# Improving a nanobody against a nuclear transport factor 2 family protein, one swap at a time

The target is a nuclear transport factor 2 family protein from Eubacteriales, and the binder is a nanobody.

Target sequence: MPEPEVIRVLKRHGNAMGSMDPDFIAADYAEDAVVLCNLVDKPAVGRAEIRDMIAEILKMNVINFSEDPDAPEEDKEVAQDIAAGEYALHIFENRGAGMKGIETYCVRNDKIVFESAVITIL

Starting nanobody, the first parent: QVQLQESGGGLVQAGGSLRLSCAASAAVEDFSLVGWYRQAPGKERAAAAAATDDGRTSAADSVKGRFTISRDNAKNTVYLQMNSLKPEDTAVYYCAANRGYYSPLDYWGQGTQVTVSS

Here is the predicted structure of the unmutated complex.
Amino acid sequence: MPEPEVIRVLKRHGNAMGSMDPDFIAADYAEDAVVLCNLVDKPAVGRAEIRDMIAEILKMNVINFSEDPDAPEEDKEVAQDIAAGEYALHIFENRGAGMKGIETYCVRNDKIVFESAVITIL
Amino acid sequence: QVQLQESGGGLVQAGGSLRLSCAASAAVEDFSLVGWYRQAPGKERAAAAAATDDGRTSAADSVKGRFTISRDNAKNTVYLQMNSLKPEDTAVYYCAANRGYYSPLDYWGQGTQVTVSS
Repeated sequence: MPEPEVIRVLKRHGNAMGSMDPDFIAADYAEDAVVLCNLVDKPAVGRAEIRDMIAEILKMNVINFSEDPDAPEEDKEVAQDIAAGEYALHIFENRGAGMKGIETYCVRNDKIVFESAVITIL
Repeated sequence: QVQLQESGGGLVQAGGSLRLSCAASAAVEDFSLVGWYRQAPGKERAAAAAATDDGRTSAADSVKGRFTISRDNAKNTVYLQMNSLKPEDTAVYYCAANRGYYSPLDYWGQGTQVTVSS
């Protein structure tokens, strides 16, 4: 069975985060996409505002992008995806990086059209 | 388990070119993201260029049009072609990669020094 489009796009988007390039990451969003995120004060509406929001969030992240391969299993990232049609719930916890989050996505035509995210700094 | 080793750094005059190489102990086509990151003296490490497994590439604004990242799957090597080098490009350059969904860059090389003289 082919992988749902929403899951394929989420994987692509997660990989792009490591680039630390807000324009590259924002390209996964539709031109009129909406993002709601607790780490910023205002919704981001449209790709340009989403790009700026991503830039702010990248500045907040832990600077070290490498993981210790010998870290205890409880410190490694744990993630769960639940998909239904165009929608997916992404739940993650990364104790090594000091954050966890719950994100909901809607994907259409190979682009994210909506995202809500609650990110907790641990 | 994946090892990355950079090479090709050195001293070059402003306006010159260098090509950095990053040899990998695993197939580079399996990397979800591969990139070059640089740290100038007294500064934080910053992205220079990156590529995803779907073929998209990016470059920092300060190097757009001058730096190009590429992969050679047959040689298990990632390259950074640096043209029109400027003294402000002087830095230690690191190759980094991941293979995971939402994974940070898990694998880093030791770095190679690039020094651009005026």

Everything below, structures and outcomes alike, is an in silico prediction taken from a model's scoring of the interface, not a measurement. Numbering runs sequentially along each chain, not by an antibody scheme.

## CDR2: Asp53 and Arg56

The first variant carried Asp53 to Gly, in the binder's CDR2. The swap removed a negatively charged side chain and left none in its place. The parent's predicted pose was too uncertain to say what Asp53 touched. In the Asp53 to Gly mutant, target binding was predicted to be diminished, so the parent stayed as it was. The new pose was equally uncertain, and no contact explains the result. Glycine's extra flexibility may have loosened the loop.

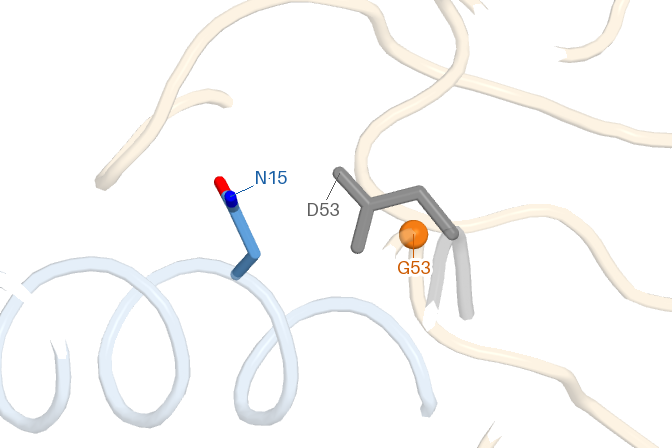
Close-up of Asp53 to Gly near the target's Asn15, with the old side chain in gray, the new one in orange and the target in blue. The close-ups each come from a single predicted structure, whose polar contacts are dashed; the text goes by what most predictions agree on, which may be fewer bonds.

Further along CDR2, the next variant made the swap Arg56 to Gly, trading a long, positively charged side chain for a bare backbone. Here too, the parent's pose gave no dependable contacts for the arginine. Taken alone, this variant was predicted to bind the target less tightly than the parent, which was kept. The glycine could not be placed reliably either. Loss of the positive charge is a plausible reason, though no modelled contact confirmed it.

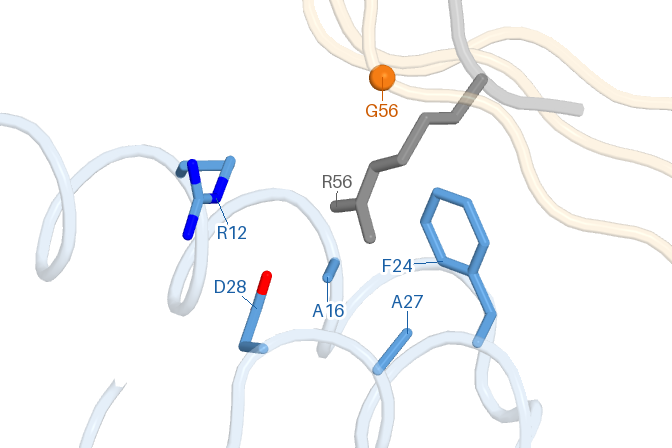
Close-up of Arg56 to Gly, with the target's Arg12, Phe24 and Asp28 among the residues drawn.

The same position was then tested with Arg56 to Pro, which gives up the charge for a small, rigid ring. The parent was unchanged, so the arginine's contacts were still unknown. As far as binding the target goes, the swap was predicted to be detrimental, and it was not carried forward. Proline had no trustworthy pose. Like glycine, it lacks arginine's positive charge, which may be what the two results share.

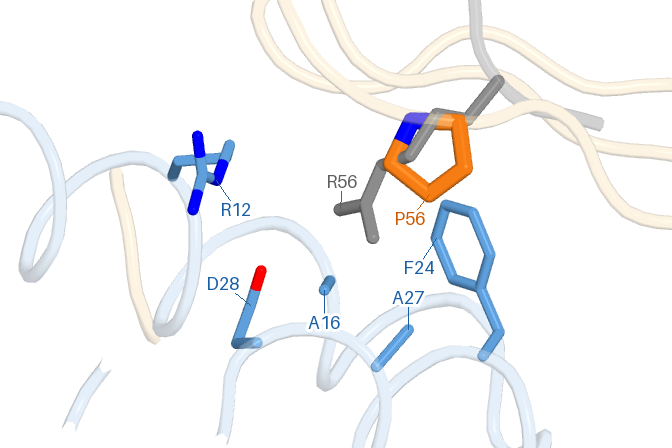
Close-up of Arg56 to Pro, with the target's Arg12, Phe24 and Asp28 among the residues drawn.

## CDR3: Tyr102 and Asp106

Tyr102 to Ser moved the work to CDR3, replacing a large aromatic side chain with a small polar one. What the tyrosine touched could not be read from the parent's uncertain pose. The model's annotation for the binder was that this swap makes it bind the target better, and the variant became the new parent. Ser102 now rested against the target's Glu77. A small polar side chain probably sits more easily beside that acidic residue than a bulky ring does.

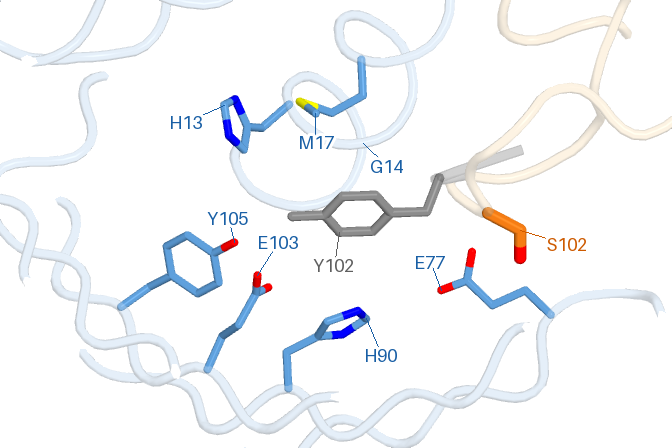
Close-up of Tyr102 to Ser, with the target's Met17, Glu77 and His90 among the residues drawn.

Asp106 to Val, near the end of CDR3, exchanged a charged side chain for a branched hydrophobic one. In the parent, the backbone of Asp106 hydrogen-bonded to the target's Lys76. For the Asp106 to Val mutant, target binding was predicted to be diminished, and the parent remained in place. Val106 had no dependable pose, so the contacts offer little explanation. Valine's branching close to the backbone may have suited this stretch of loop poorly.

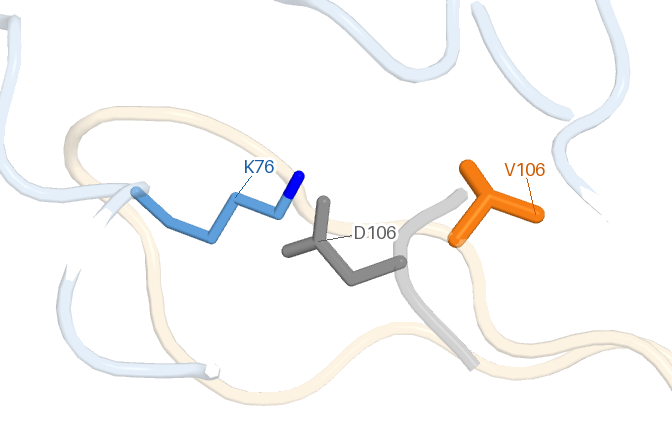
Close-up of Asp106 to Val beside the target's Lys76.

## Asp54 and the tip of CDR3

Back in CDR2, Asp54 to Glu kept the negative charge but lengthened the side chain. The parent's Asp54 made only slight contact with the target's Arg12. Taken alone, this variant was predicted to bind the target less tightly than the parent, so Asp54 stayed. Glu54 could not be placed with confidence. Since the charge was the same, the added length is the likelier cause.

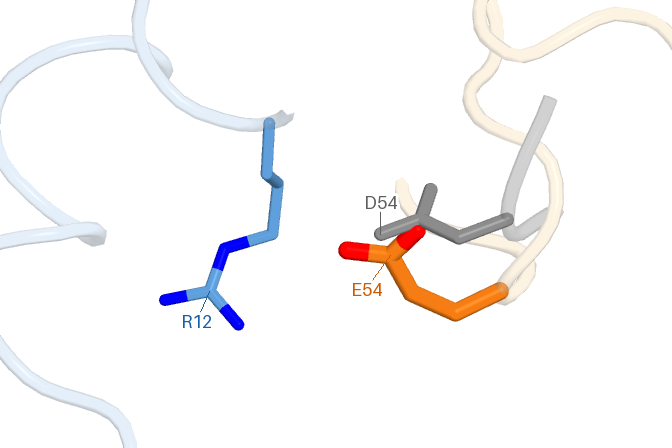
Close-up of Asp54 to Glu near the target's Arg12.

Gly100 to Glu, in CDR3, put a long, negatively charged side chain where there had been none. The glycine had grazed the target's Asn15 and little more. As far as binding the target goes, the swap was predicted to be strongly detrimental, and the parent was kept. The model found no reliable position for Glu100. The loop may have had no room for so large a charged group.

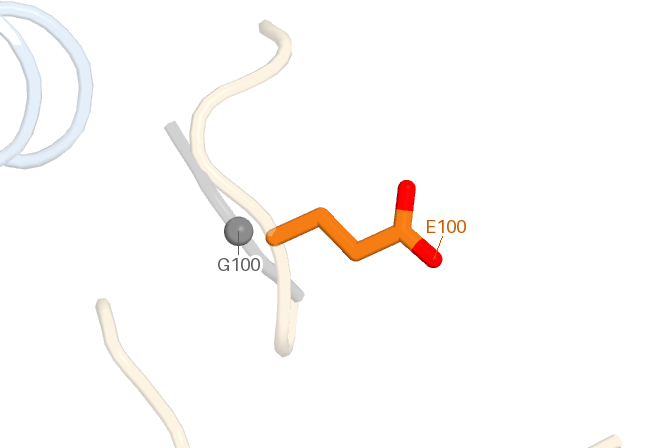
Close-up of Gly100 to Glu, where no target residue is close enough to be drawn.

The neighboring swap, Tyr101 to Pro, removed an aromatic ring and its hydroxyl group. In the parent, Tyr101 packed against the target's Lys11, Asp81 and His90 and hydrogen-bonded to Asp81. The annotation for the binder was that this swap should make it bind the target no differently, and the parent was retained. Pro101 still packed against Lys11, but the contacts with Asp81 and His90 were gone, as was the hydrogen bond from the binder's Asp106 backbone to the target's Lys76. The lost contacts were probably worth little to the predicted binding.

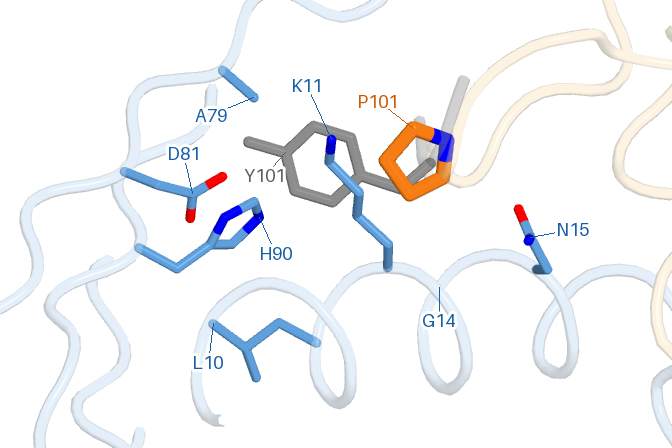
Close-up of Tyr101 to Pro, with the target's Lys11, Asp81 and His90 among the residues drawn.

## Arg56 and Pro104

Arg56 to Ile replaced the CDR2 arginine with an uncharged, hydrophobic side chain. The current parent did show contacts for Arg56: it packed against the target's Arg12 and Phe24 and formed a salt bridge with Asp28, despite sitting close to the like charge of Arg12. For the Arg56 to Ile mutant, target binding was predicted to be greatly diminished, and the arginine was kept. Ile56 had no confident placement. Isoleucine cannot pair with Asp28, and neither could glycine or proline, so the missing positive charge is a consistent explanation.

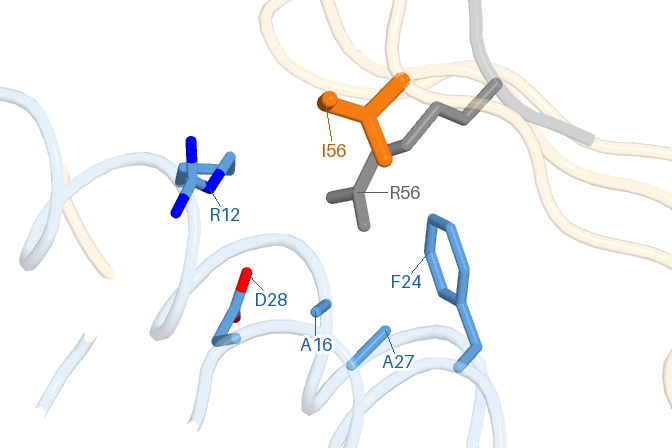
Close-up of Arg56 to Ile, with the target's Arg12, Phe24 and Asp28 among the residues drawn.

Pro104 to Phe, in CDR3, enlarged a compact side chain into an aromatic one. The proline had packed against the target's Asn94 and Ala97. Taken alone, this variant was predicted to bind the target more tightly than the parent, and it became the new parent. Phe104 kept those contacts and added the target's Ile63, Phe92 and Met99. Elsewhere, the binder's Ser32 gained a hydrogen bond to Asn15, and its Ser103 packed against Met17. The larger ring probably covers more of a hydrophobic patch.

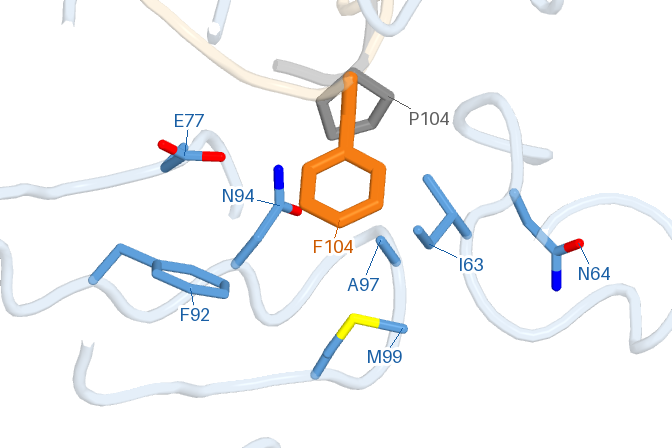
Close-up of Pro104 to Phe, with the target's Ile63, Phe92, Ala97 and Met99 among the residues drawn.

## CDR2 and CDR1: residues 54, 57 and 33

Asp54 to Tyr exchanged the small acidic side chain for a large aromatic one. Asp54 still made only light contact with the target's Arg12. As far as binding the target goes, the swap was predicted to be strongly detrimental, and the parent stood. Tyr54 could not be placed reliably. Like glutamate, tyrosine is larger than aspartate, so size may be the common problem.

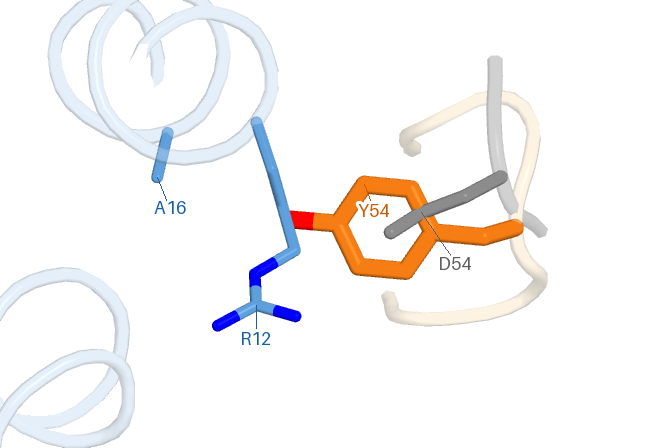
Close-up of Asp54 to Tyr near the target's Arg12 and Ala16.

Thr57 to Val, also in CDR2, swapped a hydroxyl group for a methyl at nearly constant size. Thr57 lightly touched the target's Phe24. The annotation for the binder was that this swap should make it bind the target no differently, and the parent was left alone. Val57 touched Phe24 just as lightly, while the binder's Arg56 gained a hydrogen bond to the backbone of the target's Arg12. A side chain with so little contact probably has little influence.

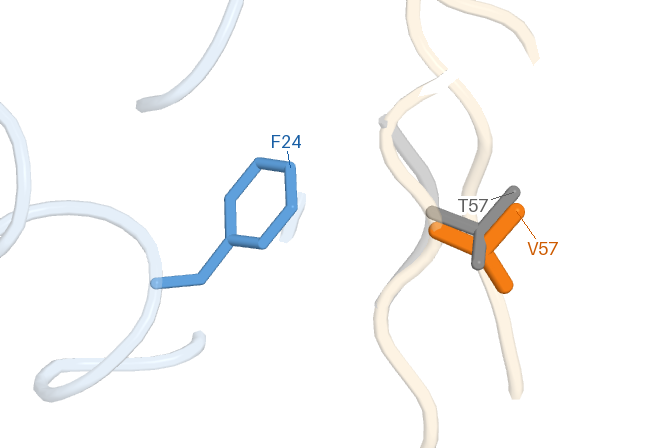
Close-up of Thr57 to Val beside the target's Phe24.

In CDR1, Leu33 to Phe replaced a hydrophobic side chain with a bulkier aromatic one. Leu33 had packed against the target's Gly18. For the Leu33 to Phe mutant, target binding was predicted to be diminished, and leucine was kept. Phe33 still packed on Gly18 and also reached Asn15. Other binder residues gained polar contacts, including a salt bridge from Asp54 to Arg12, but Arg56 lost its packing on Arg12 and Phe104 lost Ile63. The contacts point both ways and do not settle the reason.

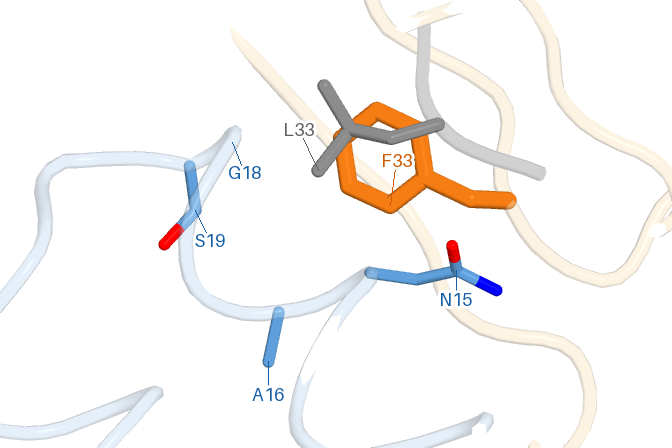
Close-up of Leu33 to Phe, with the target's Asn15, Ala16, Gly18 and Ser19.

## CDR3: residues 106, 103 and 101

Asp106 to Ala removed the charge and left a very small side chain. In the parent, Asp106 packed against the target's Lys76, and its backbone hydrogen-bonded to the same residue. Taken alone, this variant was predicted to bind the target more tightly than the parent, and it became the new parent. Ala106 only skimmed the target's Glu67 and Pro69. The binder's Leu33 gained packing on Ser19, Asn98 a hydrogen bond to Asn15, and Phe104 packing on Phe65, while Tyr101 and Ser102 lost some contacts. Valine also lacks the charge, so alanine's small size may be what helped, although the two were tested in different parents.

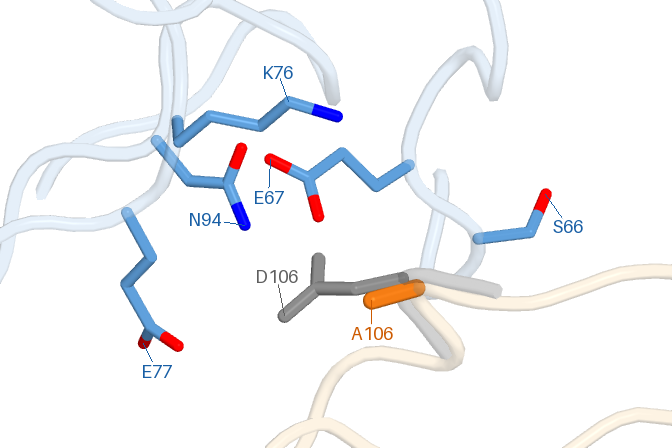
Close-up of Asp106 to Ala, with the target's Glu67, Lys76 and Glu77 among the residues drawn.

Ser103 to Arg turned a small polar side chain into a long, positively charged one. Ser103 had packed against the target's Met17. As far as binding the target goes, the swap was predicted to be neutral, and the parent was kept. Arg103 held on to Met17, added packing on Phe65 and Phe92, and formed a salt bridge with Glu103 of the target. Meanwhile, the binder's Ser58 lost a hydrogen bond to Asp21, and Asn98 lost one to Asn15. Gains and losses may roughly have cancelled.

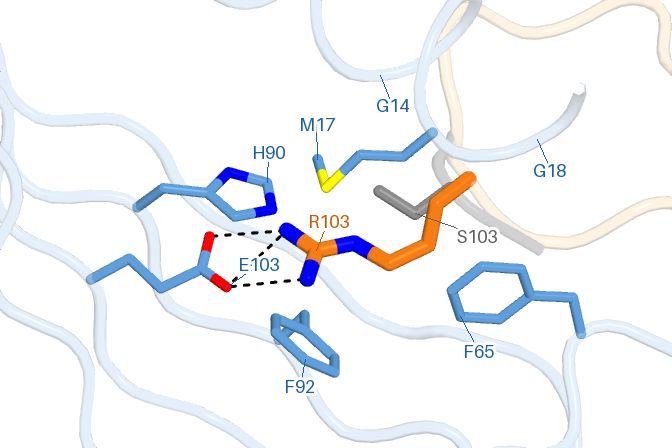
Close-up of Ser103 to Arg, with the target's Met17, Phe65, Phe92 and Glu103 among the residues drawn.

Tyr101 to Leu replaced the aromatic side chain with a flexible aliphatic one. In this parent, Tyr101 packed against the target's Lys11. The annotation for the binder was that this swap should make it bind the target worse, and tyrosine was retained. Leu101 packed on Lys11 as before, so its own contacts do not explain the result. The binder's Leu33 lost its packing on Ser19 and Leu105 its packing on Gly18, which may have contributed.

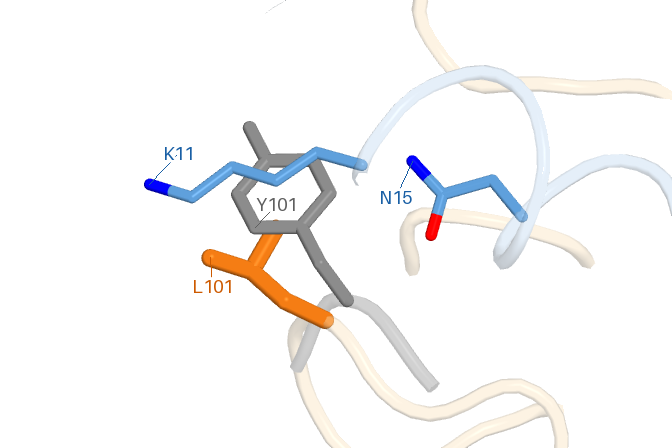
Close-up of Tyr101 to Leu near the target's Lys11 and Asn15.

The overall best was therefore the parent carrying Tyr102 to Ser, Pro104 to Phe and Asp106 to Ala. It was predicted to bind far better than the starting design, with moderate confidence in its modelled interface.

Final nanobody: QVQLQESGGGLVQAGGSLRLSCAASAAVEDFSLVGWYRQAPGKERAAAAAATDDGRTSAADSVKGRFTISRDNAKNTVYLQMNSLKPEDTAVYYCAANRGYSSFLAYWGQGTQVTVSS

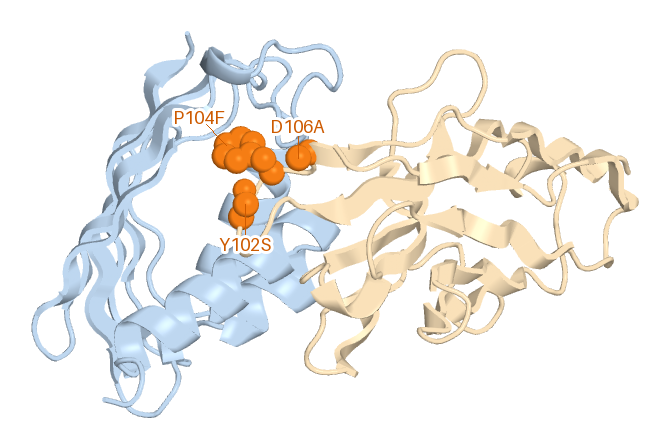
The whole final complex, with the target in pale blue, the binder in pale orange and the side chains that differ from the start as orange spheres.

## What this target wants from a binder

The predictions favor a large aromatic side chain at position 104, where the final model packed Phe104 among the target's Phe65, Phe92, Ala97 and Met99. They favor a small polar residue at 102, beside Glu77, and a small one at 106. Alanine did well there and valine did not, but the different parents leave some doubt.

In CDR2, arginine is the choice at 56: glycine, proline and isoleucine were all predicted to be worse. Its value probably lies in its positive charge, although the salt bridge with Asp28 did not appear in the final model. Aspartate is favored at 54, where larger side chains fared worse, and at 53 over glycine. Gly100 is best left without a side chain, and Leu33 is preferred to phenylalanine.

Other positions looked more forgiving. Valine at 57 and arginine at 103 changed little. Position 101 accepted proline in an earlier parent but not leucine in a later one, so tyrosine is the safer choice.

The final model also showed contacts that no swap tested, such as Arg99 with Glu67 and Ser58 with Asp21. These are reasonable to preserve, but their importance is unproven. Above all, the predictions advise against bulk or new charge at tight loop positions, and against giving up the positive charge at 56.